# Antibody side chains at the surface of a UPF0033 domain

The target was a UPF0033 domain-containing protein from Carboxydothermus.

Target sequence: MKVIKTIDLREYVCPMTYVILQAEIANLNSGDKIAAILAGKNTLADVTKSLKMDGHRVEKIEEEGEEIYKIIITVK

Starting antibody Fv, numbered sequentially along each chain: VH: EVQLVESGGGLVQPGGSLRLSCAASGFTFKYDYTHWVRKAPGKGLEWVARIFPSSGFTRYADSVKGRFTISADTSKNTAYLQMNSLRAEDTAVYYCSREDLSTLQPIAYWGQGTLVTVSS VL: DIQMTQSPSSLSASVGDRVTITCRASQDISNWLAWYQEKPGKAPKLLIYSADRLESGVPSRFSGSRSGTDFTLTISSLQPEDFATYYCQQDLNAPLTFGQGTKVEIK

All structures and outcomes here came from computational prediction rather than experiment.

## The heavy-chain loops and the target strand

Round 1 combined heavy-chain Y31->D and S102->Q, for a predicted gain. In CDR-H1, Y31 had hydrogen-bonded to target K60 and rested against it and E62; aspartate formed a salt bridge with K60 instead. In CDR-H3, S102 had only grazed the target, whereas the longer glutamine lay against target I61 and hydrogen-bonded to its backbone. Either change could explain the gain, and both entered the running best.

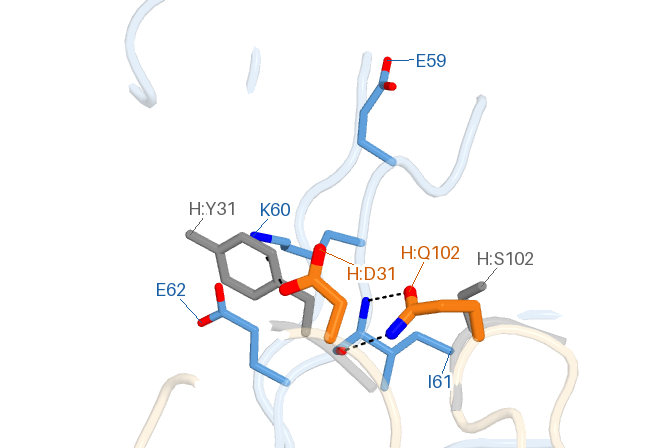
Heavy-chain Y31->D and S102->Q beside target K60, I61 and E62, with old side chains gray, new ones orange and target residues blue. Each close-up shows one of several predicted models, with close polar atoms joined by dashes; the text follows the consensus of the predictions, so the two can differ.

Heavy-chain F52->Q and Q105->L, in round 2, ranked far lower than the running best. F52, in CDR-H2, had leaned on target E62 and E63, while Q105 had made no lasting contact. The variant could not be placed reliably, so the cause remained unclear.

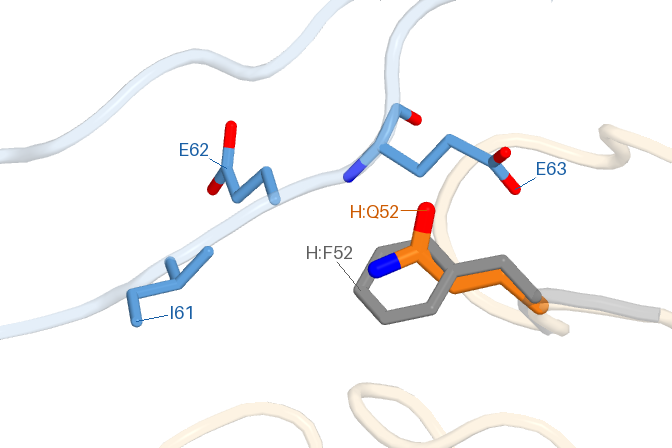
Heavy-chain F52->Q near target I61, E62 and E63, overlaid on the earlier pose.

In round 3, heavy-chain Q102->S and T103->E produced a large predicted loss, with no trustworthy pose. Serine removed the side chain that had reached target I61. Glutamate added a charge at a position with no regular partner, which an acidic target strand might disfavor.

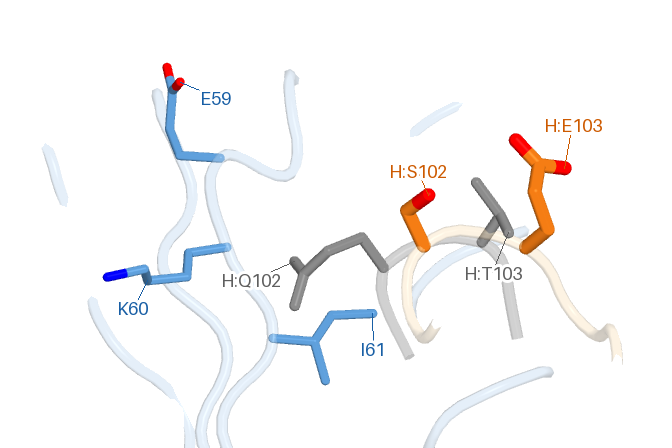
Heavy-chain Q102->S and T103->E near target E59, K60 and I61, overlaid on the earlier pose.

## Between the target helix and strand

Round 4 paired heavy-chain L104->F with light-chain N93->V and ranked lower. Phenylalanine kept leucine's contacts with L44 and A45 on the target helix and also reached T48. Valine, in CDR-L3, touched target E67 as asparagine had. Heavy-chain F52 lost contact with target E63, so the bulkier ring may have disturbed the fit, though its effect was not isolated.

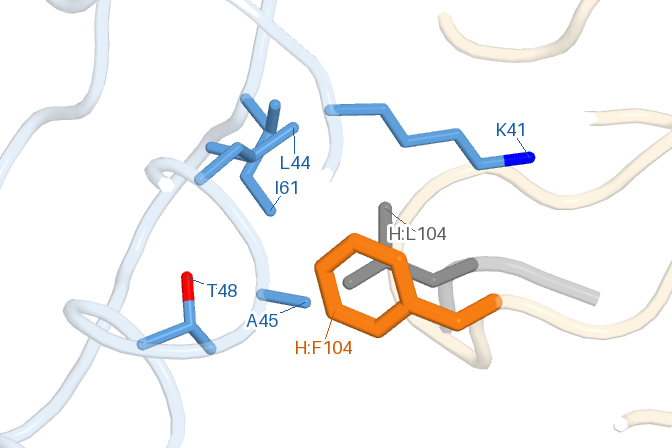
Heavy-chain L104->F beside target L44, A45 and T48.

Heavy-chain F52->K with light-chain N93->Y was expected to give a weaker binder in round 5. Lysine replaced the ring's contacts with a salt bridge to target E62, and tyrosine lay against target K41, L44 and Y69 instead of E67. The antibody took a different pose, so these attractive contacts were not simply additions to the old interface.

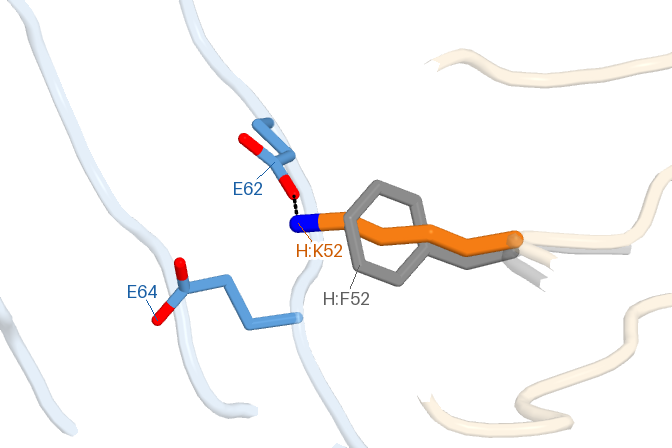
Heavy-chain F52->K near target E62 and E64, with the old binder overlaid on the new pose.

Round 6, heavy-chain F52->Y and L101->R, was predicted to be severely damaging. L101 had rested on target I61 and E62, but neither new residue held a contact. The pose shifted, breaking the heavy-chain E99 salt bridge to target K41 and the hydrogen bonds from heavy-chain S55 and Q102 to the target backbone. A long, charged arginine may have fitted poorly beside nonpolar I61.

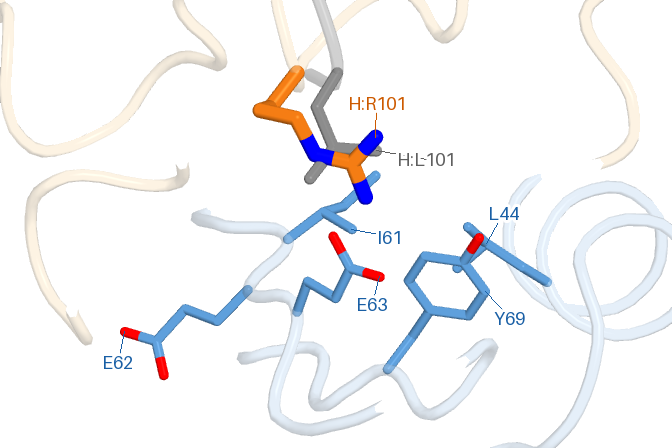
Heavy-chain L101->R near target L44, I61, E62 and Y69.

A large predicted loss followed heavy-chain E99->D and light-chain D91->I in round 7. Both original residues had formed salt bridges with target K41. Aspartate, one carbon shorter than glutamate, no longer held that contact, and isoleucine kept only a hydrogen bond made through its backbone. Leaving the lysine without these acidic partners was a likely cause.

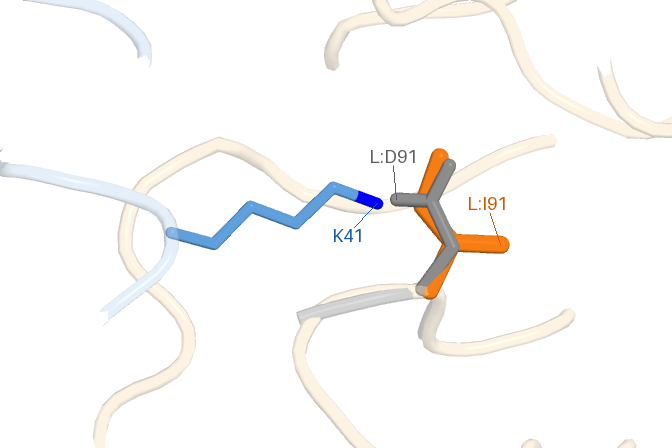
Light-chain D91->I beside target K41.

Round 8 introduced heavy-chain R50->S and L101->Y, which ranked far lower and left the pose uncertain. Serine could not replace the salt bridge from R50 to target E63, and tyrosine put a large ring where leucine had met target I61. Either could have been responsible.

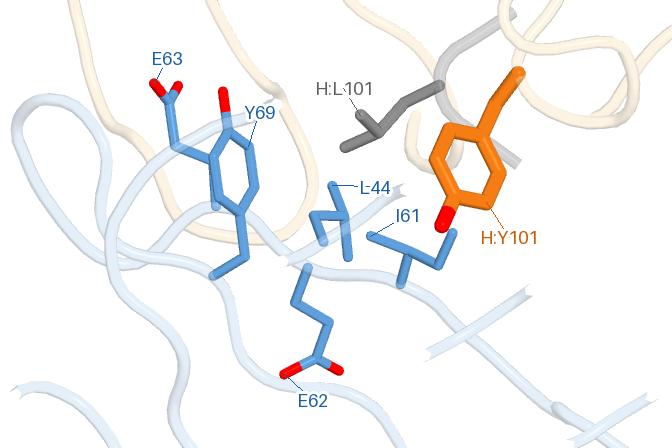
Heavy-chain L101->Y near target I61, E62 and Y69, overlaid on the earlier pose.

## The first loop of each chain

In round 9, heavy-chain D31->S with light-chain S30->N and W32->Y was expected to bind much more weakly. Serine exchanged the salt bridge to target K60 for contact with I61 and a hydrogen bond to its backbone, a bond that heavy-chain Q102 lost. In CDR-L1, both new residues hydrogen-bonded to target N42, but tyrosine lacked tryptophan's contacts with target K41 and A45. New hydrogen bonds apparently did not compensate for what was lost.

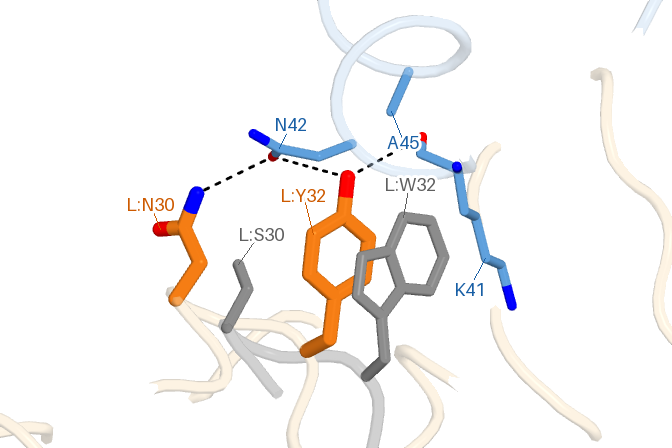
Light-chain W32->Y and S30->N beside target K41, N42 and A45.

Heavy-chain D31->E and Y33->M brought a large predicted loss in round 10. Glutamate kept the charge but only brushed target E59 and K60. Methionine, lacking tyrosine's ring and hydroxyl, lost the hydrogen bond and most of the contact with target E63. The bond from heavy-chain Q102 to target I61 also disappeared, suggesting a looser hold along the strand.

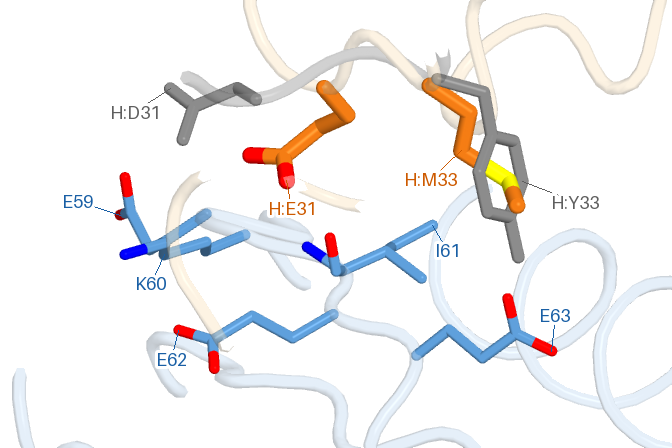
Heavy-chain D31->E and Y33->M near target E59, K60 and E63, with the old binder overlaid on the new pose.

## CDR-H2 and the target's acidic loop

Round 11 combined heavy-chain F57->L and R59->N with light-chain D91->I and ranked far lower. F57 had covered target E63, G65 and E66, while R59 and D91 had formed salt bridges with target E66 and K41, respectively. The mutations removed a ring and both charges together, and no dependable pose remained to separate their effects.

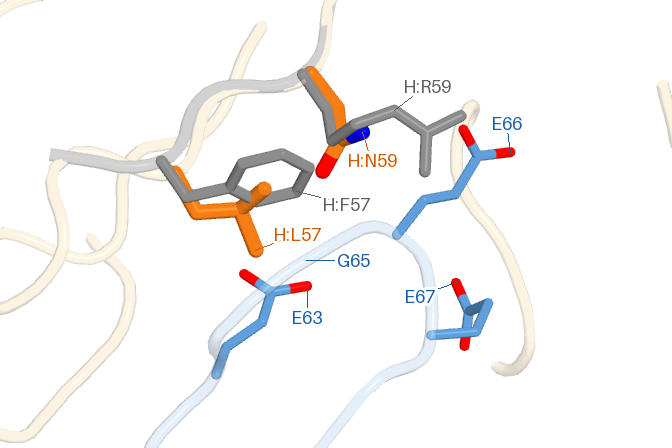
Heavy-chain F57->L and R59->N near target E63, G65 and E66, overlaid on the earlier pose.

Heavy-chain R50->K, F57->L and L104->Y were predicted to be highly damaging in round 12. Lysine preserved the salt bridge to target E63, but leucine no longer reached target E66. Tyrosine added hydrogen bonds to target T48 and the L44 backbone, yet the pose shifted and heavy-chain Q102 lost its bond to target I61. As in round 4, a ring at position 104 accompanied a loss, hinting at limited room.

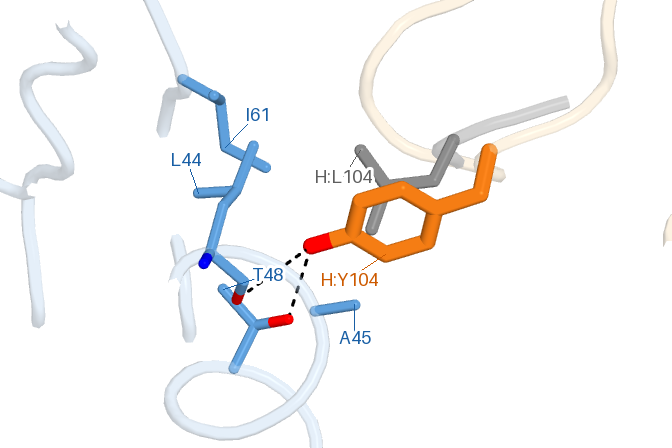
Heavy-chain L104->Y beside target L44, A45 and T48.

## The light chain and the target helix

Round 13, light-chain S30->E and D91->I, ranked lower. Glutamate rested against target N42, which serine had scarcely reached, while isoleucine again gave up the salt bridge to target K41. The loss was milder than in round 7, consistent with heavy-chain E99 still serving that lysine, although the accompanying mutations differed.

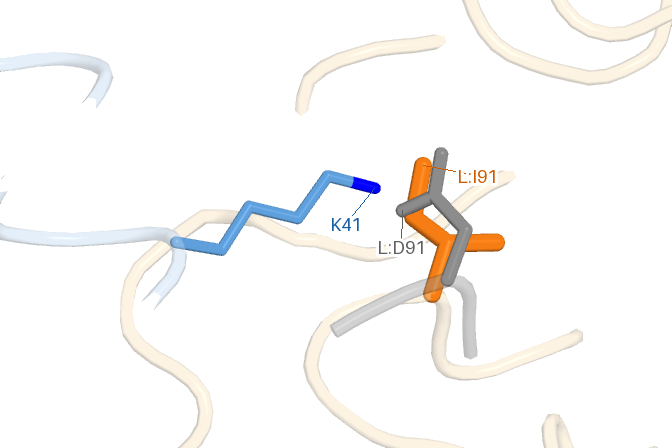
Light-chain D91->I next to target K41.

In round 14, heavy-chain D31->N and light-chain S30->R were predicted to be advantageous. Arginine lay along target N42, hydrogen-bonded to it and reached target D46 to form a salt bridge. Asparagine gave up the salt bridge to target K60, which thus appeared dispensable, and a close approach between that lysine and the similarly charged heavy-chain K30 disappeared. Both changes may have helped, and both joined the running best.

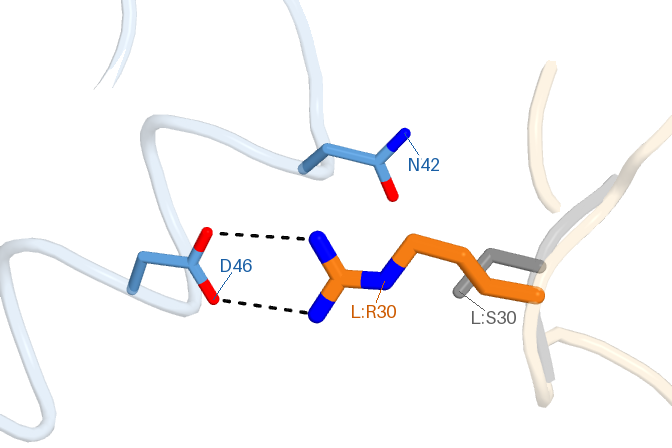
Light-chain S30->R beside target N42 and D46.

## The strand backbone and neighboring contacts

Round 15 brought together heavy-chain F52->Q and T103->L with light-chain N31->F, and ranked higher. Where phenylalanine had leaned on target E62 and E63, glutamine hydrogen-bonded to the backbone of I61 and E63, a suitable role for an amide. Neither of the other positions made a lasting contact before or after, so any contribution from them was unexplained. F52->Q had also appeared in round 2, showing how much an outcome could depend on the surrounding mutations. All three were carried into the running best.

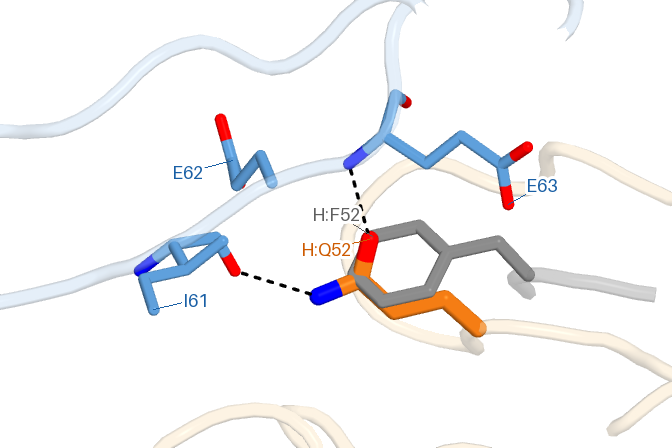
Heavy-chain F52->Q beside target I61, E62 and E63.

Heavy-chain N31->K and F57->W with light-chain A94->T gave a large predicted loss in round 16. Lysine put a positive charge near target K60, tryptophan enlarged a ring already spanning target E63 to E66, and threonine added branching where the A94 backbone had bonded to target E67. Repulsion or crowding was plausible, but the pose was too uncertain to tell.

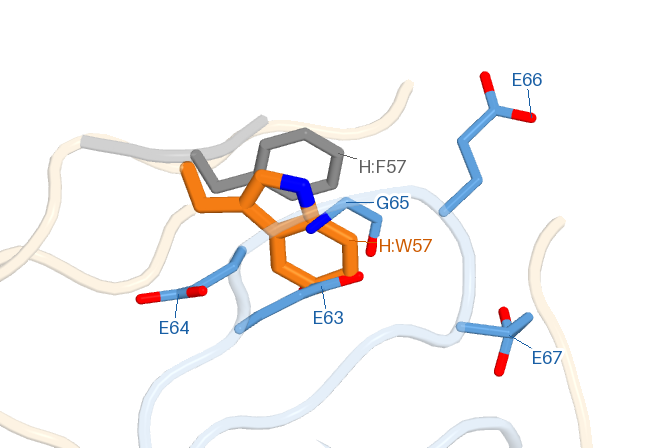
Heavy-chain F57->W near target E63 to E67, overlaid on the earlier pose.

Round 17, heavy-chain E99->M and Q102->N with light-chain A94->M, was expected to yield a much weaker binder. M99 lost the salt bridge to target K41, the shorter N102 touched target I61 without bonding to its backbone, and M94 lost the hydrogen bond to target E67. Heavy-chain Y33 and R59 also lost their bonds to target E63 and E67, respectively. New contacts from heavy-chain L103 and L104 apparently could not offset this.

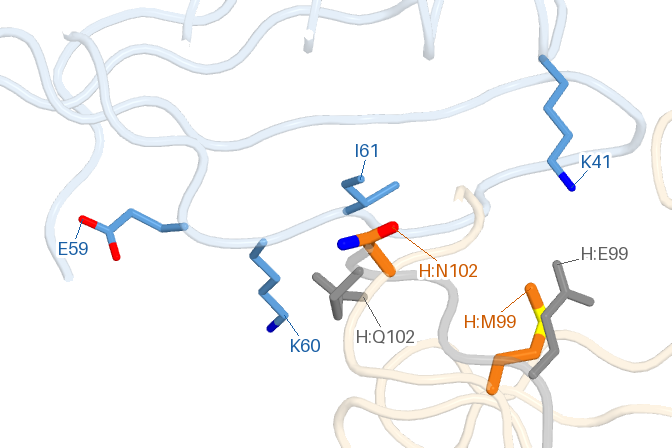
Heavy-chain Q102->N and E99->M near target K41, K60 and I61.

## The interface as a whole

The best design overall came from round 15. It ranked far higher than the start and had a confidently predicted interface. It carried heavy-chain Y31->N, F52->Q, S102->Q and T103->L, with light-chain S30->R and N31->F.

Final sequence: VH: EVQLVESGGGLVQPGGSLRLSCAASGFTFKNDYTHWVRKAPGKGLEWVARIQPSSGFTRYADSVKGRFTISADTSKNTAYLQMNSLRAEDTAVYYCSREDLQLLQPIAYWGQGTLVTVSS VL: DIQMTQSPSSLSASVGDRVTITCRASQDIRFWLAWYQEKPGKAPKLLIYSADRLESGVPSRFSGSRSGTDFTLTISSLQPEDFATYYCQQDLNAPLTFGQGTKVEIK

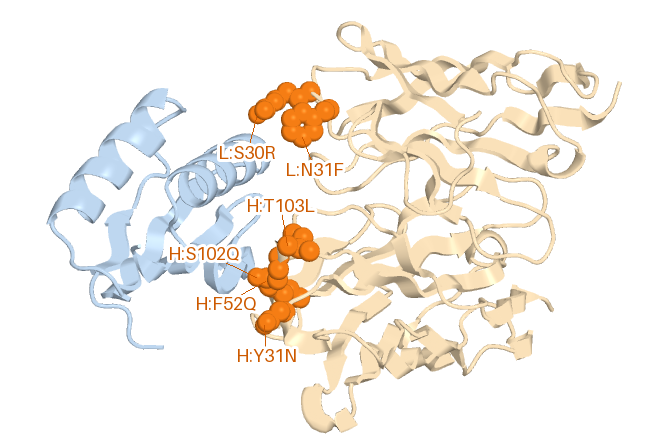
The final complex, with the target pale blue, the binder pale orange and side chains that differ from the start shown as orange spheres.

Because mutations came in groups, the preferences at single positions remained inferences. Along the target strand, the predictions favored side chains that could hydrogen-bond to the backbone of I61 and E63: heavy-chain Q52, S55 and Q102. Around the acidic stretch from target E63 to E67, they favored heavy-chain Y33 and R50 at E63, the F57 ring across the turn, and R59 beside E66 and E67, with light-chain N93 and a small A94 also meeting E67.

On the helix, the predictions favored an acid long enough to reach target K41, heavy-chain E99, with light-chain D91 nearby, although D91 showed only its backbone bond in the final model. Light-chain W32 supplied a broad ring against target K41 and A45, and light-chain R30 a long, positive side chain for N42 and D46. Leucines at heavy-chain 101 and 104 suited the nonpolar surface of target I61, L44 and A45.

The predictions argued against removing the acids around target K41, shortening heavy-chain Q102, replacing the rings at heavy-chain 33 and 57 or light-chain 32, and enlarging either leucine. They favored new polar contacts that left the existing pose and its backbone hydrogen bonds intact.